Nanobody substitutions against the tRNA-binding domain of methionine--tRNA ligase

Target, from the Clostridium acetobutylicum enzyme: DVDKLDLRVVKVLECEPVKKSKKLLKLKVELGGEERQVLSGISQFYKPEDLIGKKVVLVANLKPAKLMGQLSQGMILAVATDDDSKLYTLDIPEDIPTGSIVR

Starting nanobody: QVQLVESGGGSVQAGGSLRLSCAASGSISSFNLKAWFRQAPGKGREGVAVIDSDGTELDAVKGRFTISQDNAKNTLYLQMNSLKPEDTAMYYCAATTRRYSLYGFSRLDRWDYWGQGTQVTVSS

In silico complex, binder last:
Amino acid sequence: DVDKLDLRVVKVLECEPVKKSKKLLKLKVELGGEERQVLSGISQFYKPEDLIGKKVVLVANLKPAKLMGQLSQGMILAVATDDDSKLYTLDIPEDIPTGSIVR
Amino acid sequence: QVQLVESGGGSVQAGGSLRLSCAASGSISSFNLKAWFRQAPGKGREGVAVIDSDGTELDAVKGRFTISQDNAKNTLYLQMNSLKPEDTAMYYCAATTRRYSLYGFSRLDRWDYWGQGTQVTVSS
Repeated sequence: DVDKLDLRVVKVLECEPVKKSKKLLKLKVELGGEERQVLSGISQFYKPEDLIGKKVVLVANLKPAKLMGQLSQGMILAVATDDDSKLYTLDIPEDIPTGSIVR
Repeated sequence: QVQLVESGGGSVQAGGSLRLSCAASGSISSFNLKAWFRQAPGKGREGVAVIDSDGTELDAVKGRFTISQDNAKNTLYLQMNSLKPEDTAMYYCAATTRRYSLYGFSRLDRWDYWGQGTQVTVSS
């Protein structure tokens, strides 16, 4: 159900690869004045410099989890082809504030 | 036809450790995702940990449980440390060939194969 997901606009402040992982990026994102650490398995499609400064969509109400021992406080939404040959985040224009609700 | 068989369950005192195993009749490396679930009496089945074919793992039990796989032995493991009475449950392994995100792995409809379970009982 879409109504059970809390989808928010966030801005990527920091991004770095996760050691011992070929696909995880560790992001620090801004969510309406707060910061969260989020892990995302998109490093094969994005370099850190491609993500820093971008506004993307976060699933903000997942229970925290550890991926490869690192705390993750949400999931970045992305779309991909069925064969995973292409993947894109859902990009938001700069004039939409972080913390904005996707509705 | 793939069969998953759990073992290693049993009774243990609070604070103890157990290691669960899940033997697969086919190649475990052919599955995109493998996971452990648990179900306490009167509760729904919930995800405990998941691992993908690249070795990326996600843990839902606050770092006390570690999932791992040994492709040569076709076996999935769950190392359970610092056990608490609330960890008492039937534990199941599950697998799917589908390419799902590790997030949301607790959705039961995503899993193609299930074991019959092994009981873990933690006494205070």

Numbering runs sequentially along each chain, without an antibody scheme. The target site combines loop residues, including S21 to L24, M68, M75 and D82 to D84, with strand residues such as L39, A65 to L67 and S72. The nanobody meets it through CDR2 and CDR3. All structures and binding effects here are model predictions, and experiments might show something different. Each design is compared with the working design, the best so far, beginning with the starting nanobody.

What does Y103F do in the binder's CDR3?

Result: Predicted affinity falls sharply, and the complex cannot be modelled reliably. The tyrosine lies against target L62, L67 and M75 and hydrogen-bonds to S72 and the backbone of L39 and G74. Phenylalanine keeps the ring but lacks the hydroxyl, suggesting that this pocket needs a polar anchor as well.

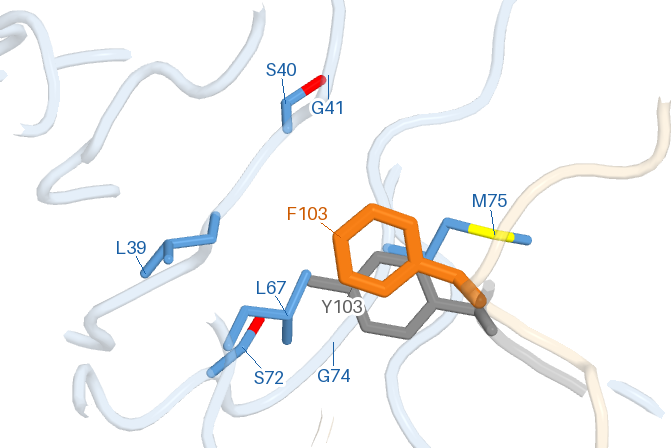
Y103F near target L39, S72, G74 and M75, with the old side chain gray, the new one orange and target residues blue. Throughout, dashed lines are the polar contacts of just the one model drawn; the text follows the consensus of the predictions, so the two can differ.

How does T56I in CDR2 fare?

Result: It comes out far behind in the prediction, with no dependable binding geometry. Threonine rests against target K23, L24 and M68. Isoleucine probably puts too much nonpolar bulk beside the charged lysine.

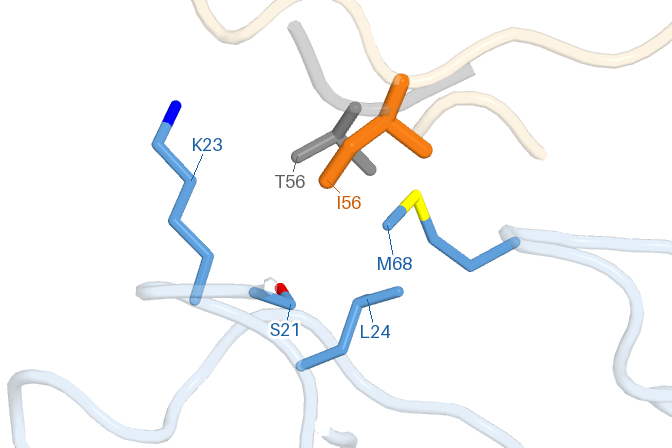
T56I beside target S21, K23, L24 and M68.

What follows from D52I, also in CDR2?

Result: Predicted affinity decreases greatly, and the binder's placement becomes uncertain. The aspartate forms a salt bridge with target K23, as does binder D54. Isoleucine cannot pair with a charge, which likely explains the loss.

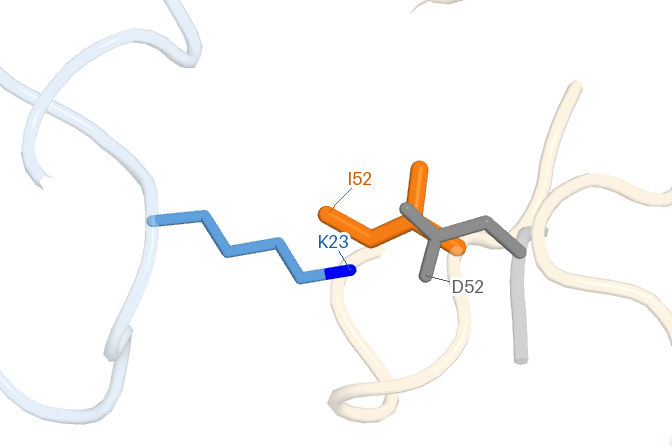
D52I and target K23.

What happens when T56S and Y103K are combined?

Result: The pair falls far behind in the prediction and yields no trustworthy complex. Serine offers less surface to target L24 and M68, while lysine replaces the aromatic ring with a charged chain among nonpolar residues. Their separate effects are unknown.

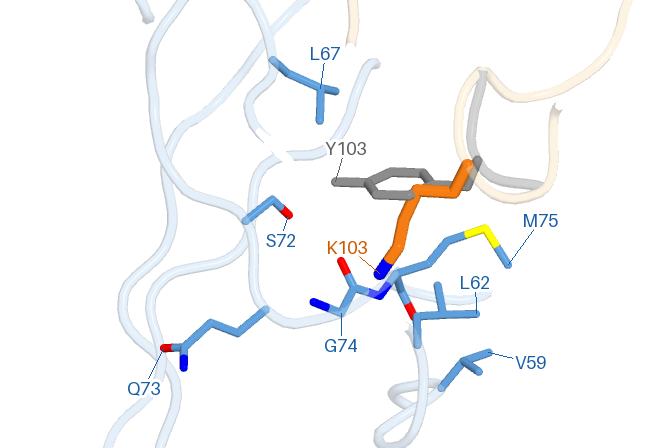
Y103K, laid onto the earlier design's pose, near target L62, L67, S72 and M75.

How does T56D compare with the working design?

Result: Predicted affinity rises. Aspartate keeps threonine's contacts with target L24 and M68, adds a hydrogen bond to S21 and forms a salt bridge with K23. A short acidic side chain seems well matched to this lysine-rich loop, and T56D is carried forward.

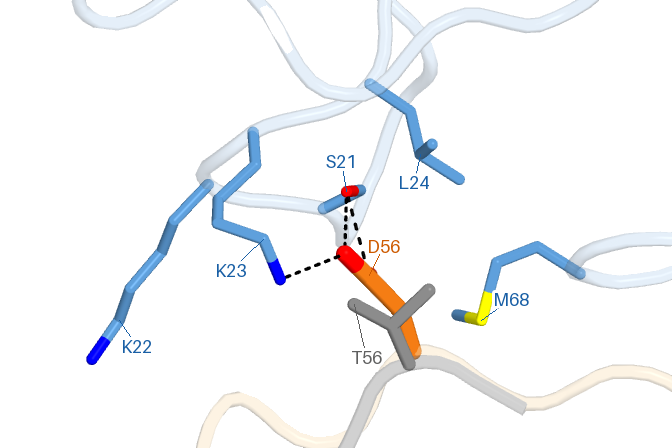
T56D among target S21, K22, K23, L24 and M68.

What is the effect of L58Q in CDR2?

Result: There is a large decrease in predicted affinity, and no reliable pose emerges. Leucine covers target A65 and L67, a nonpolar strand surface that probably offers little to glutamine's polar amide.

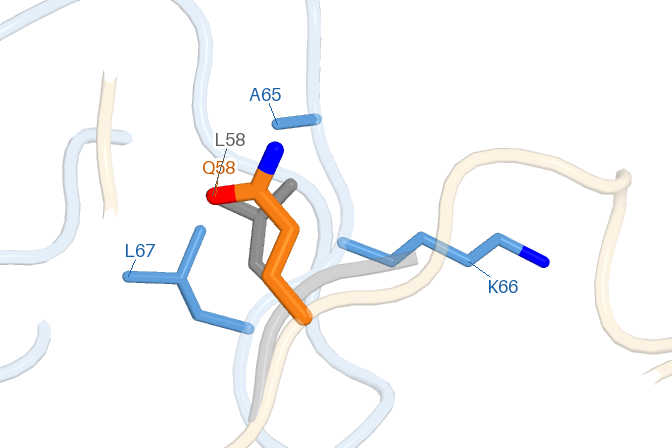
L58Q next to target A65, K66 and L67.

And L58G at the same position?

Result: Predicted affinity falls. Glycine only grazes target K66 and L67. Binder D56 loses its salt bridge with K23 and its contact with L24, and binder E57 no longer rests against M68. New contacts, from binder D56 to target S21 and binder Y103 to the K63 backbone, evidently do not compensate. Leucine may help seat the neighbouring CDR2 residues.

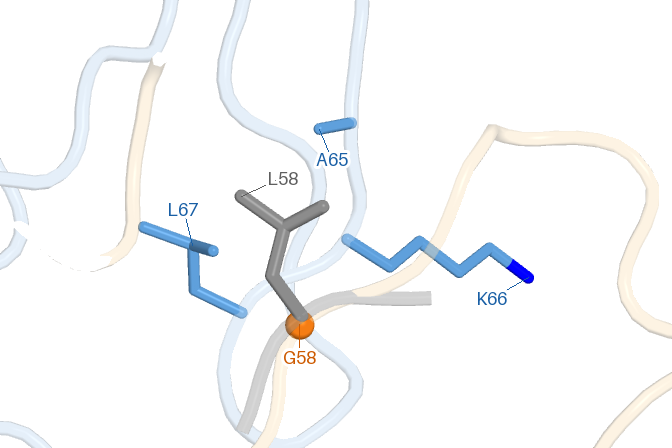
L58G opposite target A65, K66 and L67.

What does R99S do in CDR3?

Result: Predicted affinity is essentially unchanged. Arginine forms a salt bridge with target D84, whereas serine scarcely reaches it, so that bridge appears to contribute little here. The working design keeps R99.

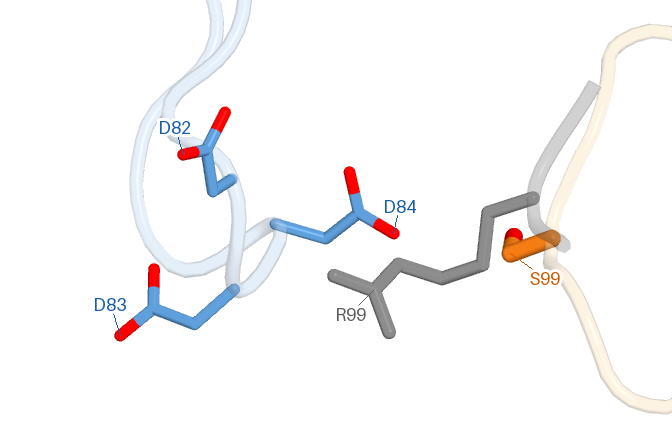
R99S by target D82, D83 and D84.

How does L58D fare in CDR2?

Result: This design comes out far behind in the prediction, without a credible docking. Aspartate brings a charge to where leucine meets target A65 and L67. Taken with glutamine and glycine, this suggests that removing the nonpolar side chain is costly and substituting a polar one costlier still.

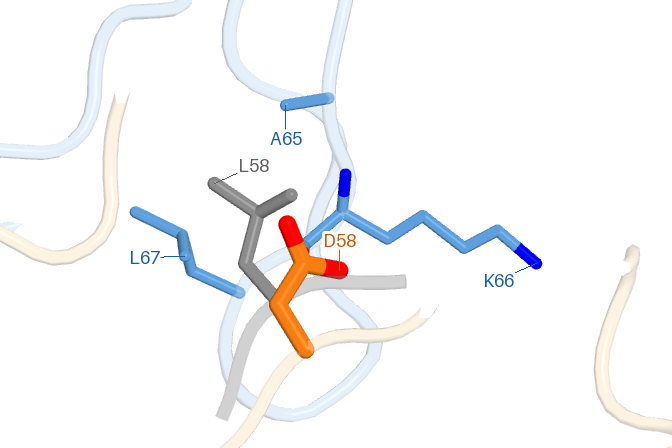
L58D alongside target A65, K66 and L67.

What about R99E in CDR3?

Result: Predicted affinity drops steeply, leaving the pose unresolved. Glutamate replaces the partner of target D84 with a like charge, near D82 and D83 as well. Since neutral serine is tolerated, repulsion is a likelier cause than the missing salt bridge.

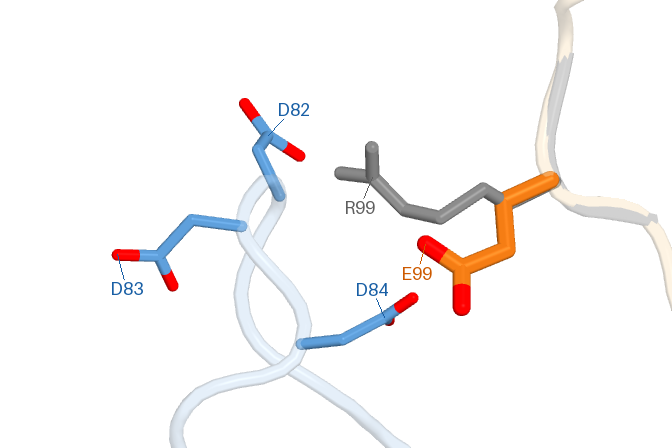
R99E, laid onto the earlier design's pose, with target D82, D83 and D84.

What comes of pairing L33Y in CDR1 with E57Q in CDR2?

Result: Predicted affinity decreases greatly, and the modelled complex is unreliable. L33 has no consistent target contact. E57 touches target M68 and shares a backbone hydrogen bond with it, which glutamine could in principle keep. These contacts do not explain the loss or show which substitution causes it.

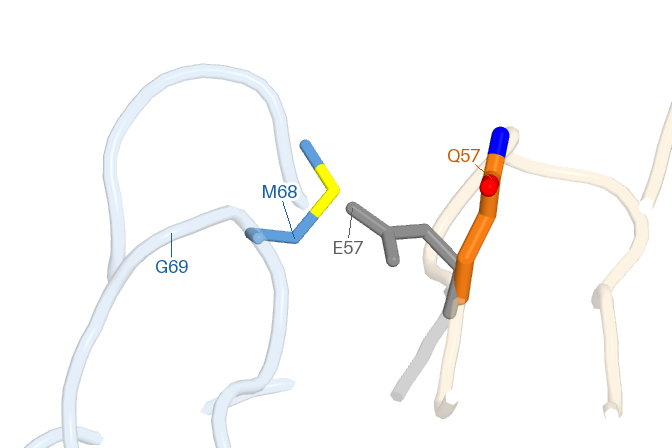
E57Q near target M68 and G69.

How does G104L in CDR3 compare?

Result: It comes out ahead in the prediction. Glycine makes no lasting contact, but leucine reaches target M75, plausibly extending the nonpolar interface around binder Y103. G104L joins T56D in the working design.

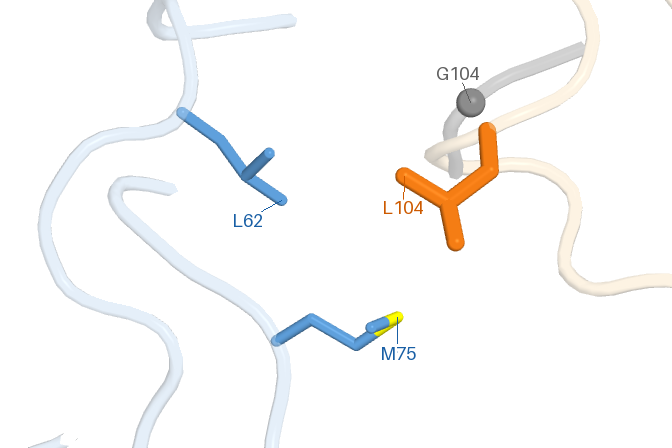
G104L near target L62 and M75.

What do D59K in CDR2 and R99K in CDR3 do together?

Result: Predicted affinity increases greatly. Position 59 keeps its backbone hydrogen bond with target K66. K99 retains the salt bridge with target D84 and adds a hydrogen bond to the D82 backbone, while binder framework residue V61 now meets target P64 and A65. The gain cannot be assigned to either substitution alone, and both are carried forward.

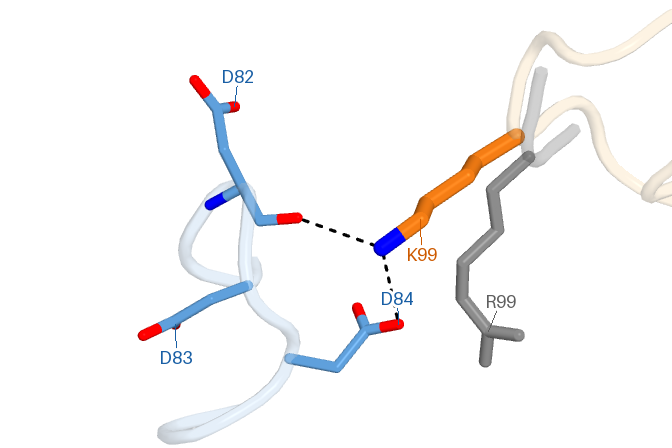
R99K beside target D82, D83 and D84.

What happens with K59E?

Result: Predicted affinity falls. The backbone bond to target K66 survives, but binder V61 loses its contacts with P64 and A65, and binder K99 loses its bond to D82. Those contacts are also absent with aspartate at 59, so an acid here may subtly shift the binder. Simple charge pairing with K66 does not explain the result.

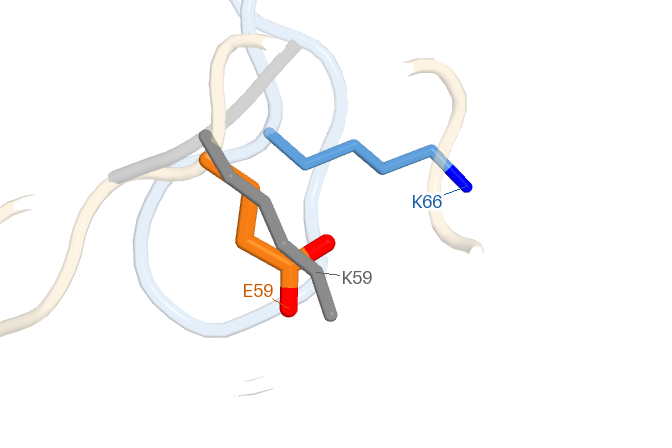
K59E and target K66.

And with K59F?

Result: The design comes out far behind in the prediction, and its position on the target is uncertain. Lysine's bond to target K66 uses only the backbone, so that contact gives no clear explanation. A bulky ring may fit poorly where aspartate, glutamate and lysine all allow a modelled complex.

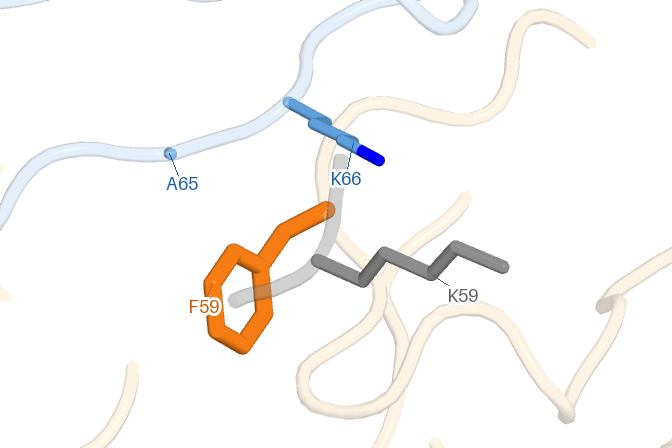
K59F, laid onto the earlier design's pose, near target A65 and K66.

What does D56K do in CDR2?

Result: Predicted affinity decreases sharply, with no convincing bound arrangement. Aspartate bonds to target S21 and K23, whereas lysine brings a longer, positive side chain to an already positive loop. As with isoleucine, a poor match in size and polarity is the likely cause.

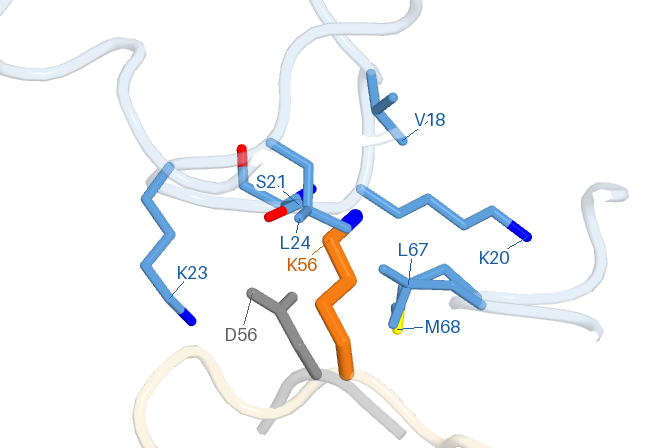
D56K, laid onto the earlier design's pose, among target K20, S21, K23, L24 and M68.

The best design overall carries T56D, D59K, R99K and G104L. Its interface is modelled with confidence, and its predicted affinity is far above that of the starting nanobody.

Final sequence: QVQLVESGGGSVQAGGSLRLSCAASGSISSFNLKAWFRQAPGKGREGVAVIDSDGDELKAVKGRFTISQDNAKNTLYLQMNSLKPEDTAMYYCAATTRKYSLYLFSRLDRWDYWGQGTQVTVSS

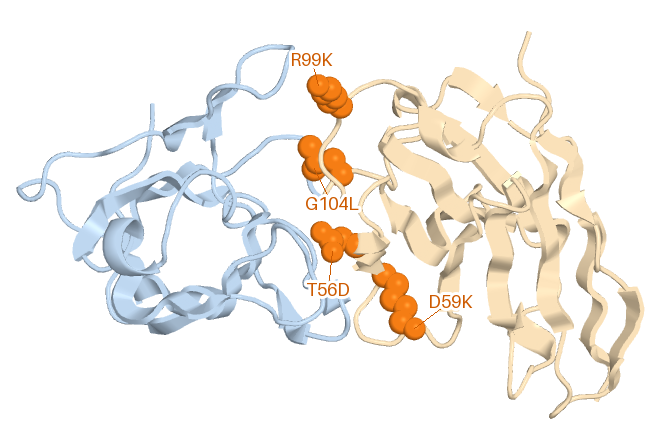
The whole final complex, with the target pale blue, the binder pale orange and side chains that differ from the start as orange spheres.

For this target, the predictions favor short acidic side chains around its K23, supplied by binder D52, D56 and the untested D54. They favor nonpolar cover for the target's A65, L67 and M75, from leucines at binder positions 58 and 104, and tyrosine at 103, where both ring and hydroxyl appear useful. Binder positions 57 and 59 make backbone bonds to target M68 and K66. Lysines at 59 and 99 do best as a pair, with K99 facing the target's acidic loop and V61 settling against P64 and A65.

The predictions disfavor isoleucine at binder position 52 or 56, lysine at 56, glycine or polar residues at 58, glutamate or phenylalanine at 59, negative charge at 99, and loss of the hydroxyl at 103.